Substitutions in a minibinder directed at an Actinomycetes nucleotide pyrophosphohydrolase

Target, the nucleotide pyrophosphohydrolase: MQCVMQFHRAFGLPGAARPCVAQVPPQLFELRIALLVEEVQEFADAARSGDIVALADALADIAYVTYGAALTYGIDLDAVLREIHRSNMSKLGPDGRPVMRSDGKVLKPITYRRPDVKAVLAVQLPLPFEDTL

Starting binder, 92 residues: NIRMAVRLAKWALKFLRYFRRQRKASGSSGSERSKNLKAAAASLLKKAFRQMKQYDPEFEEYSEDELAKMLDSEKGMEKLEKELEKFLEKYS

Structure prediction before any mutation:
């Protein structure tokens, strides 16, 4: 997230310091949509061609553009990802292993808690990023 | 920093190619979505060309109004795409 923030600051790319959606104008969210669609297509092309360098480049660009979109909306995506990870790891049993049904489906133990993204956003501190929306 | 200028130029090229495809597929240049895409393209291209010129004065800088007009024609879009490709070939 830090590297993407430096790029956005250096080139005056617009973003918010706090989670927002209504303040993001259509020309800006269309830009973020287009960038992400193009990087996913490049990944697909790289995967089909078997070029490991192009594949790694496309994956890094997807991550870069994803964080750029998060900055546009004022989202601390690292905090959101930590909550997603906490939820996923709460699927493990007391032995630290997945609880599996006989058909291979991962069961949800009593310790499982679904991700609470709303709470993460509600307590988010301002990003160290100038609000330009 | 040349790496950041190259990334901005790369994004501008990708968006310009996306814009051209969307315009060809829809056939409608007057829709609200089409107008928003053009505004986004013009804004991003302006930033990219400004940075390209600052690093290499051989490249031109454009106003948003000039870019909006160029985005209305195949010749204009082709020129912009070729200039972005030239910068990326030279510096990436």
């Amino acid at each position: 997230m830090q590297c993407v923030m430096q790029f956005h600051r250096a080139f005056g790319l617009p973003g918010a310091a706090r989670p927002c959606v209504a303040q993001v104008p259509p020309q800006l969210f269309e830009l973020r949509i287009a960038l992400l669609v193009e990087e996913v297509q490049e990944f697909a092309d790289a995967a089909r061609s078997g070029d490991i360098v192009a594949l790694a480049d496309a994956l890094a660009d997807i991550a870069y553009v994803t964080y750029g979109a998060a900055l546009t909306y004022g989202i601390d995506l690292d905090a959101v990802l930590r909550e997603i990870h906490r939820s996923n790891m709460s699927k493990l049993g007391p032995d630290g292993r997945p609880v599996m049904r006989s058909d291979g489906k991962v069961l949800k133990p009593i310790t499982y808690r679904r991700p609470d993204v709303k709470a993460v956003l509600a307590v988010q501190l301002p990003l160290p990023f100038e609000d330009t929306l | 920093n040349i790496r950041m200028a190259v990334r901005l130029a790369k994004w501008a090229l990708k968006f310009l190619r996306y814009f051209r495809r969307q315009r060809k597929a829809s056939g409608s240049s007057g829709s609200e979505r089409s107008k928003n895409l053009k505004a986004a393209a013009a804004s991003l291209l302006k930033k990219a060309f400004r940075q390209m010129k600052q690093y290499d004065p051989e490249f031109e800088e454009y106003s948003e109004d000039e870019l909006a007009k160029m985005l209305d024609s195949e010749k204009g879009m082709e020129k912009l795409e070729k200039e972005l490709e030239k910068f990326l070939e030279k510096y990436s």

The site was largely helical, with a hydrophobic patch (target Phe7, Phe11, Leu13, Leu31, Ala34, Leu35, Tyr64 and Val65) alongside acidic residues (target Glu30, Glu38, Glu39, Glu42 and Asp61). Binder helix 1 met the patch with Met4, Leu8, Trp11 and Phe15, and the acids with Arg7, Lys14, Tyr18 and Arg21. Helix 2 reached target Pro26, Gln27 and Glu30, and the stretch from Phe11 to Leu13.

All structures and binding effects were computed rather than measured. Each design was made from, and compared with, the best one so far, termed the template.

1. N36R and L37A altered helix 2, where Asn36 had rested against target Pro26 and Gln27, and Leu37 against target Glu30. The design was predicted to perform worse than the template. It could not be placed reliably on the target, so contacts offered no explanation. Lost leucine packing or a poorly accommodated arginine may have contributed.

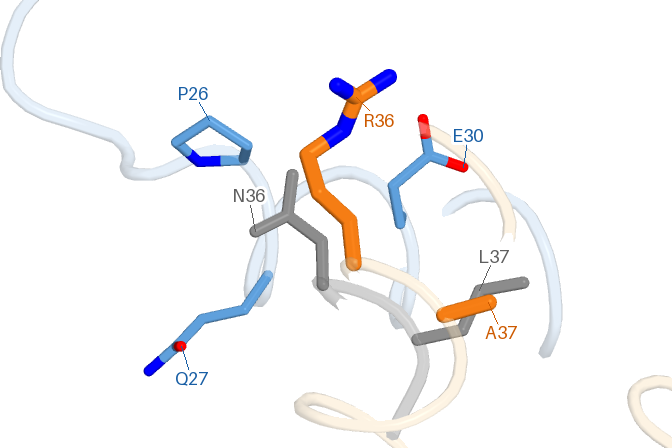
N36R and L37A near target Pro26, Gln27 and Glu30, with old side chains in gray, new ones in orange and target residues in blue. Only one of the repeated predictions is pictured each time, with dashes for its possible hydrogen bonds; the text follows the consensus of the predictions, so the two can differ.

2. K14R and Y18S altered helix 1. Lys14 had formed salt bridges with target Glu39, Glu42 and Asp61 and lain against Glu38, while Tyr18 had covered target Ala34 and Glu38. Modelled binding was weaker, and the binding geometry was uncertain. Arginine preserved the charge but may have fitted the acidic cluster less well, and serine may have been too short to replace the ring.

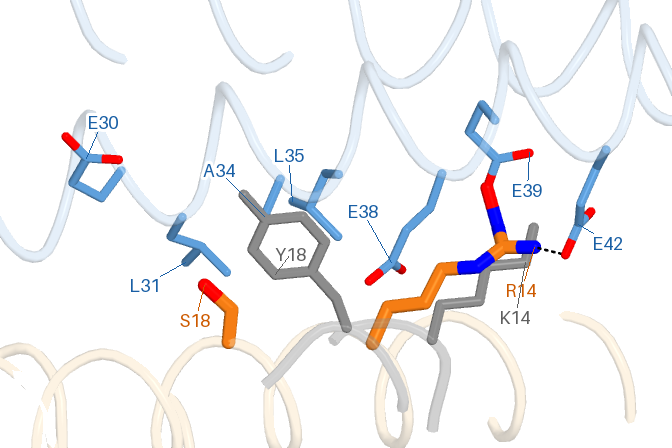
K14R and Y18S with target residues including Ala34, Glu38, Glu39 and Glu42.

3. Y18H and R21Y replaced the tyrosine lying on target Ala34 and Glu38 and the arginine paired with Glu38. After these substitutions, a loss in affinity was expected. No dependable complex emerged. A smaller, more polar ring at position 18 and an added ring at 21 were both possible causes.

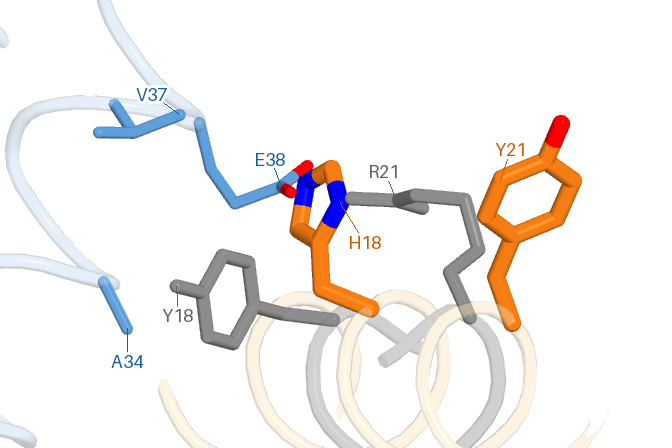
Y18H and R21Y, superimposed on the template's pose, with target Ala34, Val37 and Glu38.

4. The binder was changed by R21L and A39E, where Arg21 had formed a salt bridge with target Glu38 and Ala39 had grazed target Gln27. No net effect on binding was predicted, and the template was kept. Leu21 found no lasting partner, binder Glu39 only brushed Gln27, and binder Tyr18 lost its contact with Glu38. The Arg21 salt bridge therefore appeared dispensable.

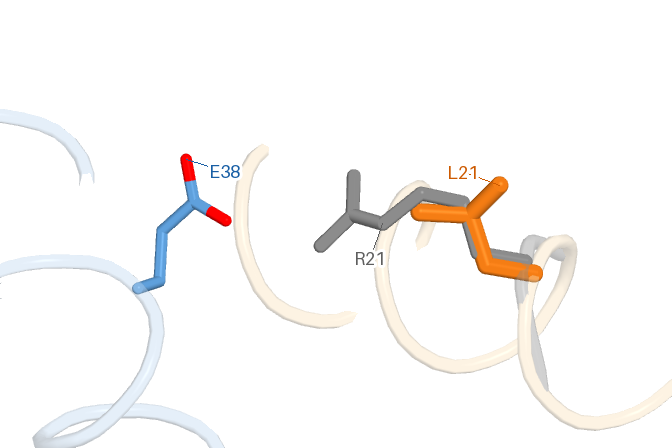
R21L beside target Glu38.

5. K14Y replaced the lysine that lay along target Glu38 and paired with Glu39, Glu42 and Asp61. The computed assessment was that this was probably a poorer binder. Its position on the target was unresolved, but the single substitution implicated residue 14 directly. A bulky, neutral ring presumably could not stand in for a flexible cation among clustered carboxylates.

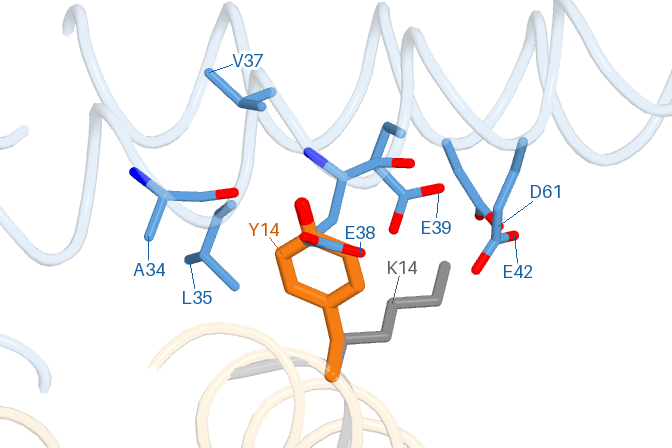
K14Y, superimposed on the template's pose, with target residues including Glu38, Glu39, Glu42 and Asp61.

6. L8E and R33E replaced a leucine nestled against target Phe7 and Phe11 and an arginine salt-bridged to target Glu30. Against the target, predicted performance fell below that of the template, and no trustworthy arrangement was obtained. Either substitution could have been responsible, since a carboxylate is costly to bury against phenylalanines and would tend to be repelled by Glu30.

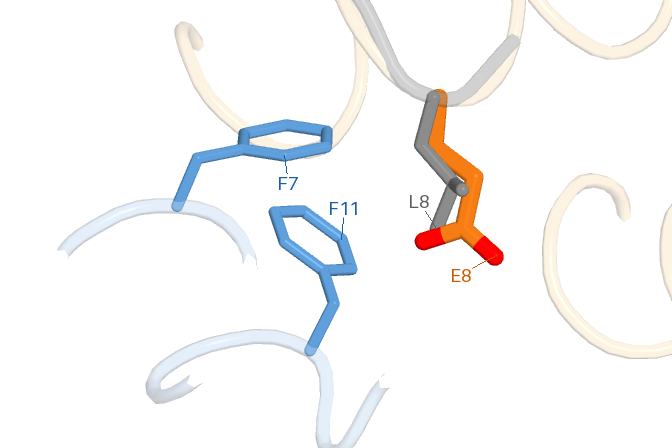
L8E with target Phe7 and Phe11.

7. F15V replaced a helix 1 ring that had contacted target Leu31 and Ala34. The design was predicted to bind better and became the template. Val15 retained Leu31 and met Leu35 in place of Ala34. Binder Tyr18 gained target Val37, binder Ala40 shifted from target Gln27 to Leu31, and the hydrogen bond from binder Lys47 moved from the backbone of target Gly12 to that of Phe11. The smaller hydrophobic side chain may have let both helices settle more favorably.

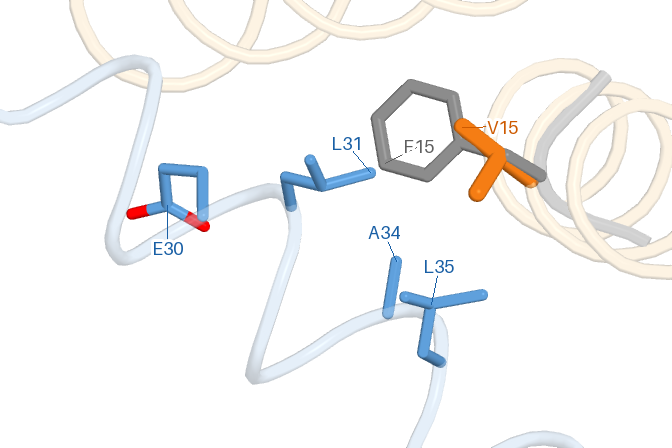
F15V with target Glu30, Leu31, Ala34 and Leu35.

8. Y18R replaced the tyrosine now spanning target Ala34, Val37 and Glu38. After this substitution, the expected affinity matched that of the template, which was retained. Arg18 kept Ala34 and Val37 and formed a salt bridge with Glu38, and binder Asn36 gained target Glu30. However, binder Lys14 lost its bridge to target Asp61, and Trp11 and Val15 lost target Leu13 and Leu31, respectively. The long arginine chain apparently replaced much of the ring's packing, with gains and losses cancelling.

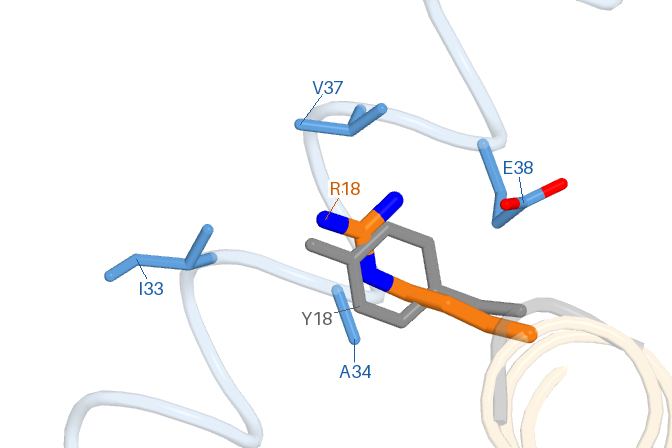
Y18R with target Ile33, Ala34, Val37 and Glu38.

9. R21Y and Q51L replaced the arginine paired with target Glu38 and a glutamine resting on target Phe11. The predicted consequence was impaired binding. Tyr21 made no persistent contact and Leu51 stayed on Phe11, while binder Ala40 and Lys47 lost target Leu31 and Leu13, respectively. Because design 4 had tolerated removal of the salt bridge, the tyrosine itself or disturbed helix 2 packing seemed a likelier cause.

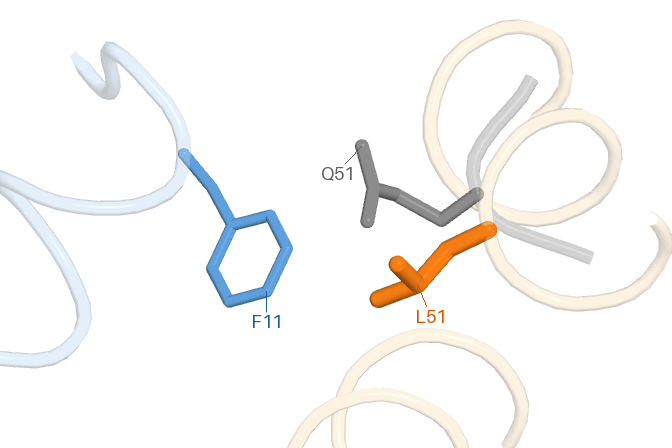
Q51L beside target Phe11.

10. G30M, in a loop, and S43D, in helix 2, changed residues that had no regular contact with the target. The design was assessed computationally as a likely better binder, and both substitutions were carried forward. Met30 remained unengaged and Asp43 only skimmed target Gln27, so the contacts did not explain the gain.

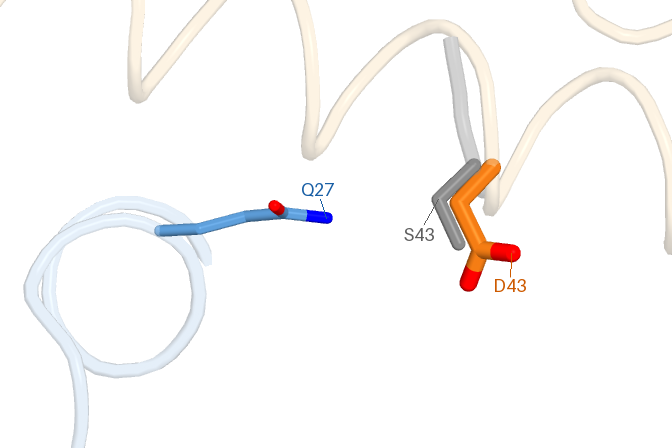
S43D near target Gln27.

11. A5T and A40G replaced two alanines. Ala5 had lacked a stable partner, whereas Ala40 sat against target Gln27 and Leu31 in this template. The design was predicted to outperform the template and succeeded it. Thr5 lightly touched target Phe11, and Gly40 kept only marginal contact with Gln27 and Leu31. Binder Leu44 now reached Leu31, although Arg33 lost its salt bridge to target Glu30 and Asn36 lost target Gln27. Removing the methyl group may have let Leu44 approach, but neither substitution was tested alone.

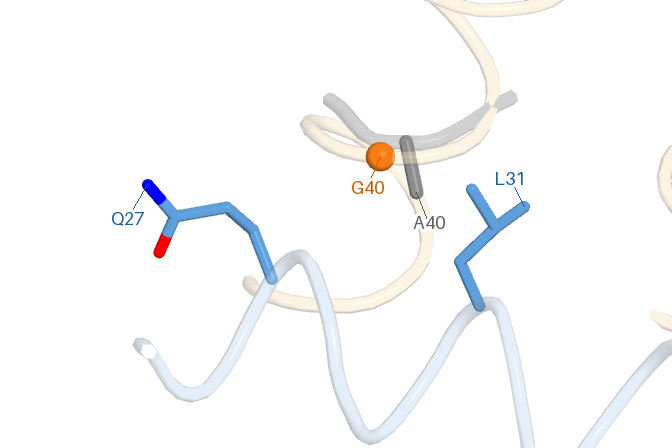
A40G with target Gln27 and Leu31.

12. W11L replaced the tryptophan lodged among target Phe7, Arg32, Leu35, Tyr64 and Val65. As modelled, the design bound about as well as the template and was not adopted. Leu11 kept only Phe7 and Leu35, while binder Asn36 gained target Glu30 and Lys47 lost target Gly12. An aliphatic side chain apparently sufficed, although the contacts did not show why the smaller footprint was tolerated.

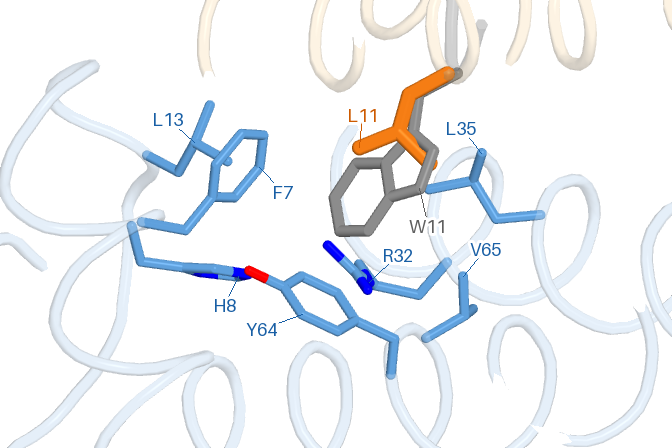
W11L with target residues including Phe7, Arg32, Leu35, Tyr64 and Val65.

13. S31T and A39K changed a loop serine with no consistent target contact and an alanine at the fringe of target Gln27. After both, predicted affinity was level with that of the template, which stood. Thr31 remained unengaged, while Lys39 lay against Gln27. This added contact was perhaps too peripheral to matter.

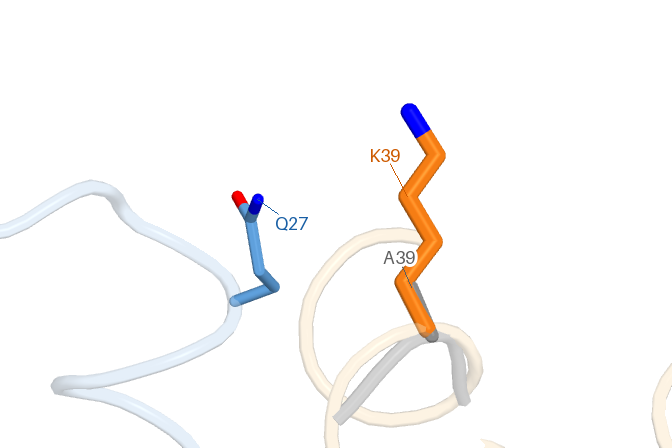
A39K beside target Gln27.

14. The binder was altered by W11F and L37Y. Trp11 had contacted target Phe7, Arg32, Leu35, Tyr64 and Val65, and Leu37 had contacted target Glu30. A large impairment of binding was predicted. The new phenylalanine lost Arg32 and Leu35, whereas Tyr37 spread across target Glu30, Leu31 and Ala34. Binder Tyr18 and Lys47 lost target Val37 and Gly12, respectively. Since leucine had been tolerated at position 11, reduced size alone was an unlikely cause. The tyrosine may have wedged the interface out of register, or the Leu35 contact, which leucine had preserved, may have mattered.

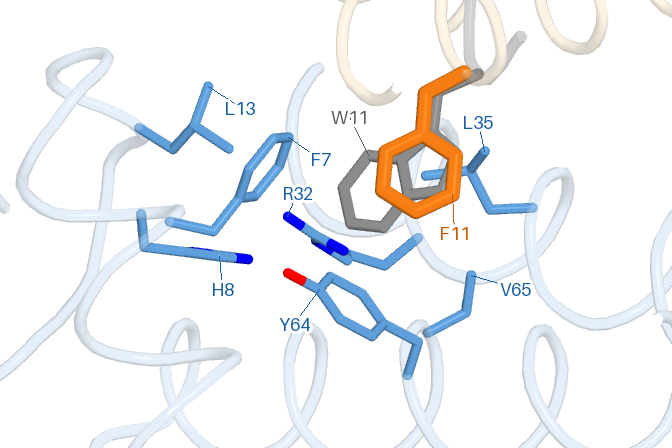
W11F with target residues including Phe7, Arg32, Leu35, Tyr64 and Val65.

15. A39K was combined with E66K. Ala39 had grazed target Gln27, and Glu66, in helix 3, had made no sustained target contact. The change was computed to be probably neutral and was not kept. Lys39 rested on Gln27, binder Arg33 regained its salt bridge with target Glu30, and binder Lys47 exchanged packing against target Gly12 for a hydrogen bond to its backbone. Competition from water may have limited the value of these polar contacts.

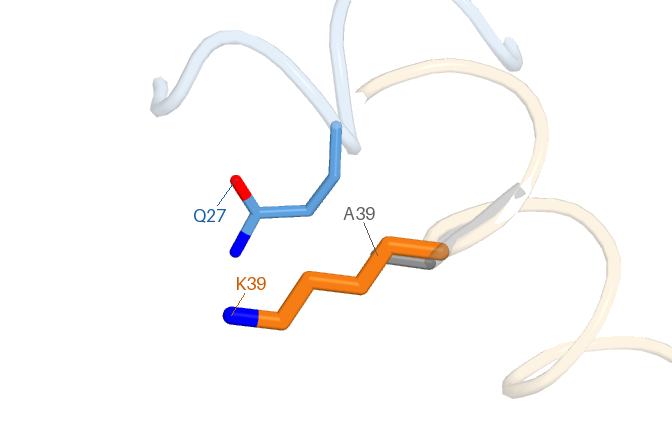
A39K in design 15, with target Gln27.

16. A39K and L45A changed the alanine bordering target Gln27 and a helix 2 leucine with no settled target partner. Predicted performance was on par with the template, which was unchanged. Lys39 met Gln27, Ala45 stayed out of the interface, and binder Lys47 again traded packing for a backbone hydrogen bond at target Gly12. The bulk of Leu45 seemed to contribute little to the modelled interaction.

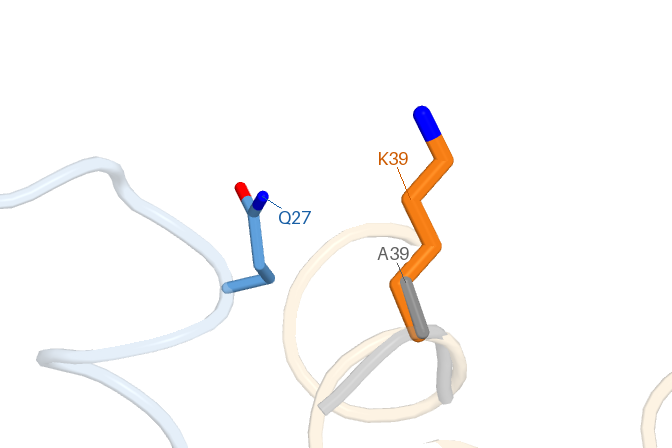
A39K in design 16, with target Gln27.

17. A39K was paired with M77I. Ala39 had faintly touched target Gln27, and Met77, in helix 4, had not stably engaged the target. The design was expected to bind about equally, and the template was retained. Lys39 again contacted Gln27 and Ile77 gained no partner, supporting the inference that extra contact from position 39 added little.

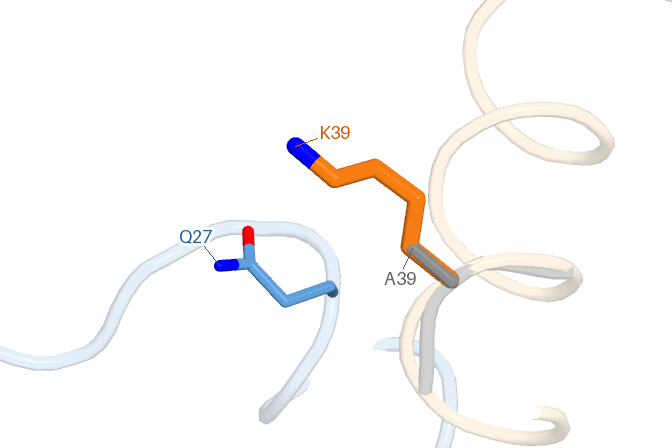
A39K in design 17, with target Gln27.

The best design overall was design 11: NIRMTVRLAKWALKVLRYFRRQRKASGSSMSERSKNLKAGAADLLKKAFRQMKQYDPEFEEYSEDELAKMLDSEKGMEKLEKELEKFLEKYS

It carried A5T, F15V, G30M, A40G and S43D. It was predicted to bind far better than the starting binder, and its interface was modelled with confidence.

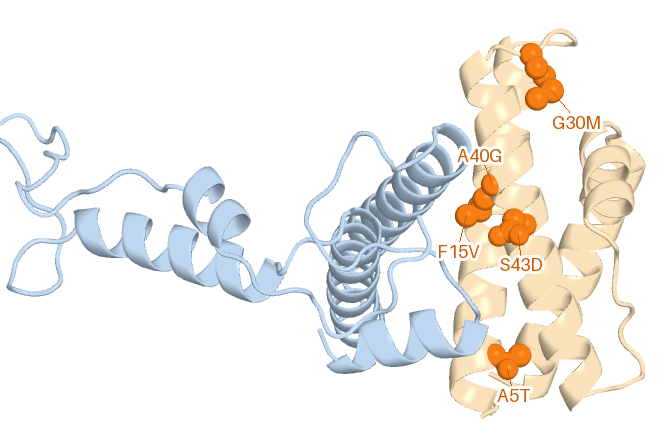
The whole final complex, with the target in pale blue, the binder in pale orange and side chains that differ from the start as orange spheres.

Overall, the predictions favored a helix 1 with hydrophobic side chains facing the nonpolar patch and a cation facing the acidic cluster. Binder Met4 and Leu8 covered target Phe7 and Phe11, and binder Arg7 lay against target Phe7 and Tyr64. Position 11 accepted tryptophan or leucine, both of which reached target Leu35. Lysine was preferred to tyrosine at 14, where it bridged target Glu39, Glu42 and Asp61. A compact valine at 15, against target Leu31 and Leu35, gave the only gain traceable to a single substitution. Position 18 accepted tyrosine or arginine, each long enough to cover target Ala34 and Val37, while the salt bridge from 21 appeared optional.

On helix 2, the favored arrangement placed Arg33 and Leu37 on target Glu30, Asn36 on target Pro26, Leu44 on target Leu31, Lys47 on target Gly12 and Leu13, and Gln51 on target Phe11. Binder Gly40 with Thr5, and Met30 with Asp43, were supported only as pairs. Beyond tyrosine at 14, the predictions disfavored acids at 8 and 33, small polar residues at 18, tyrosine at 21, N36R with L37A, and especially W11F with L37Y, although each of these warnings came from paired substitutions. Lengthening position 39 toward target Gln27 brought no predicted benefit, suggesting that fit against the hydrophobic patch mattered more than added contact at its rim.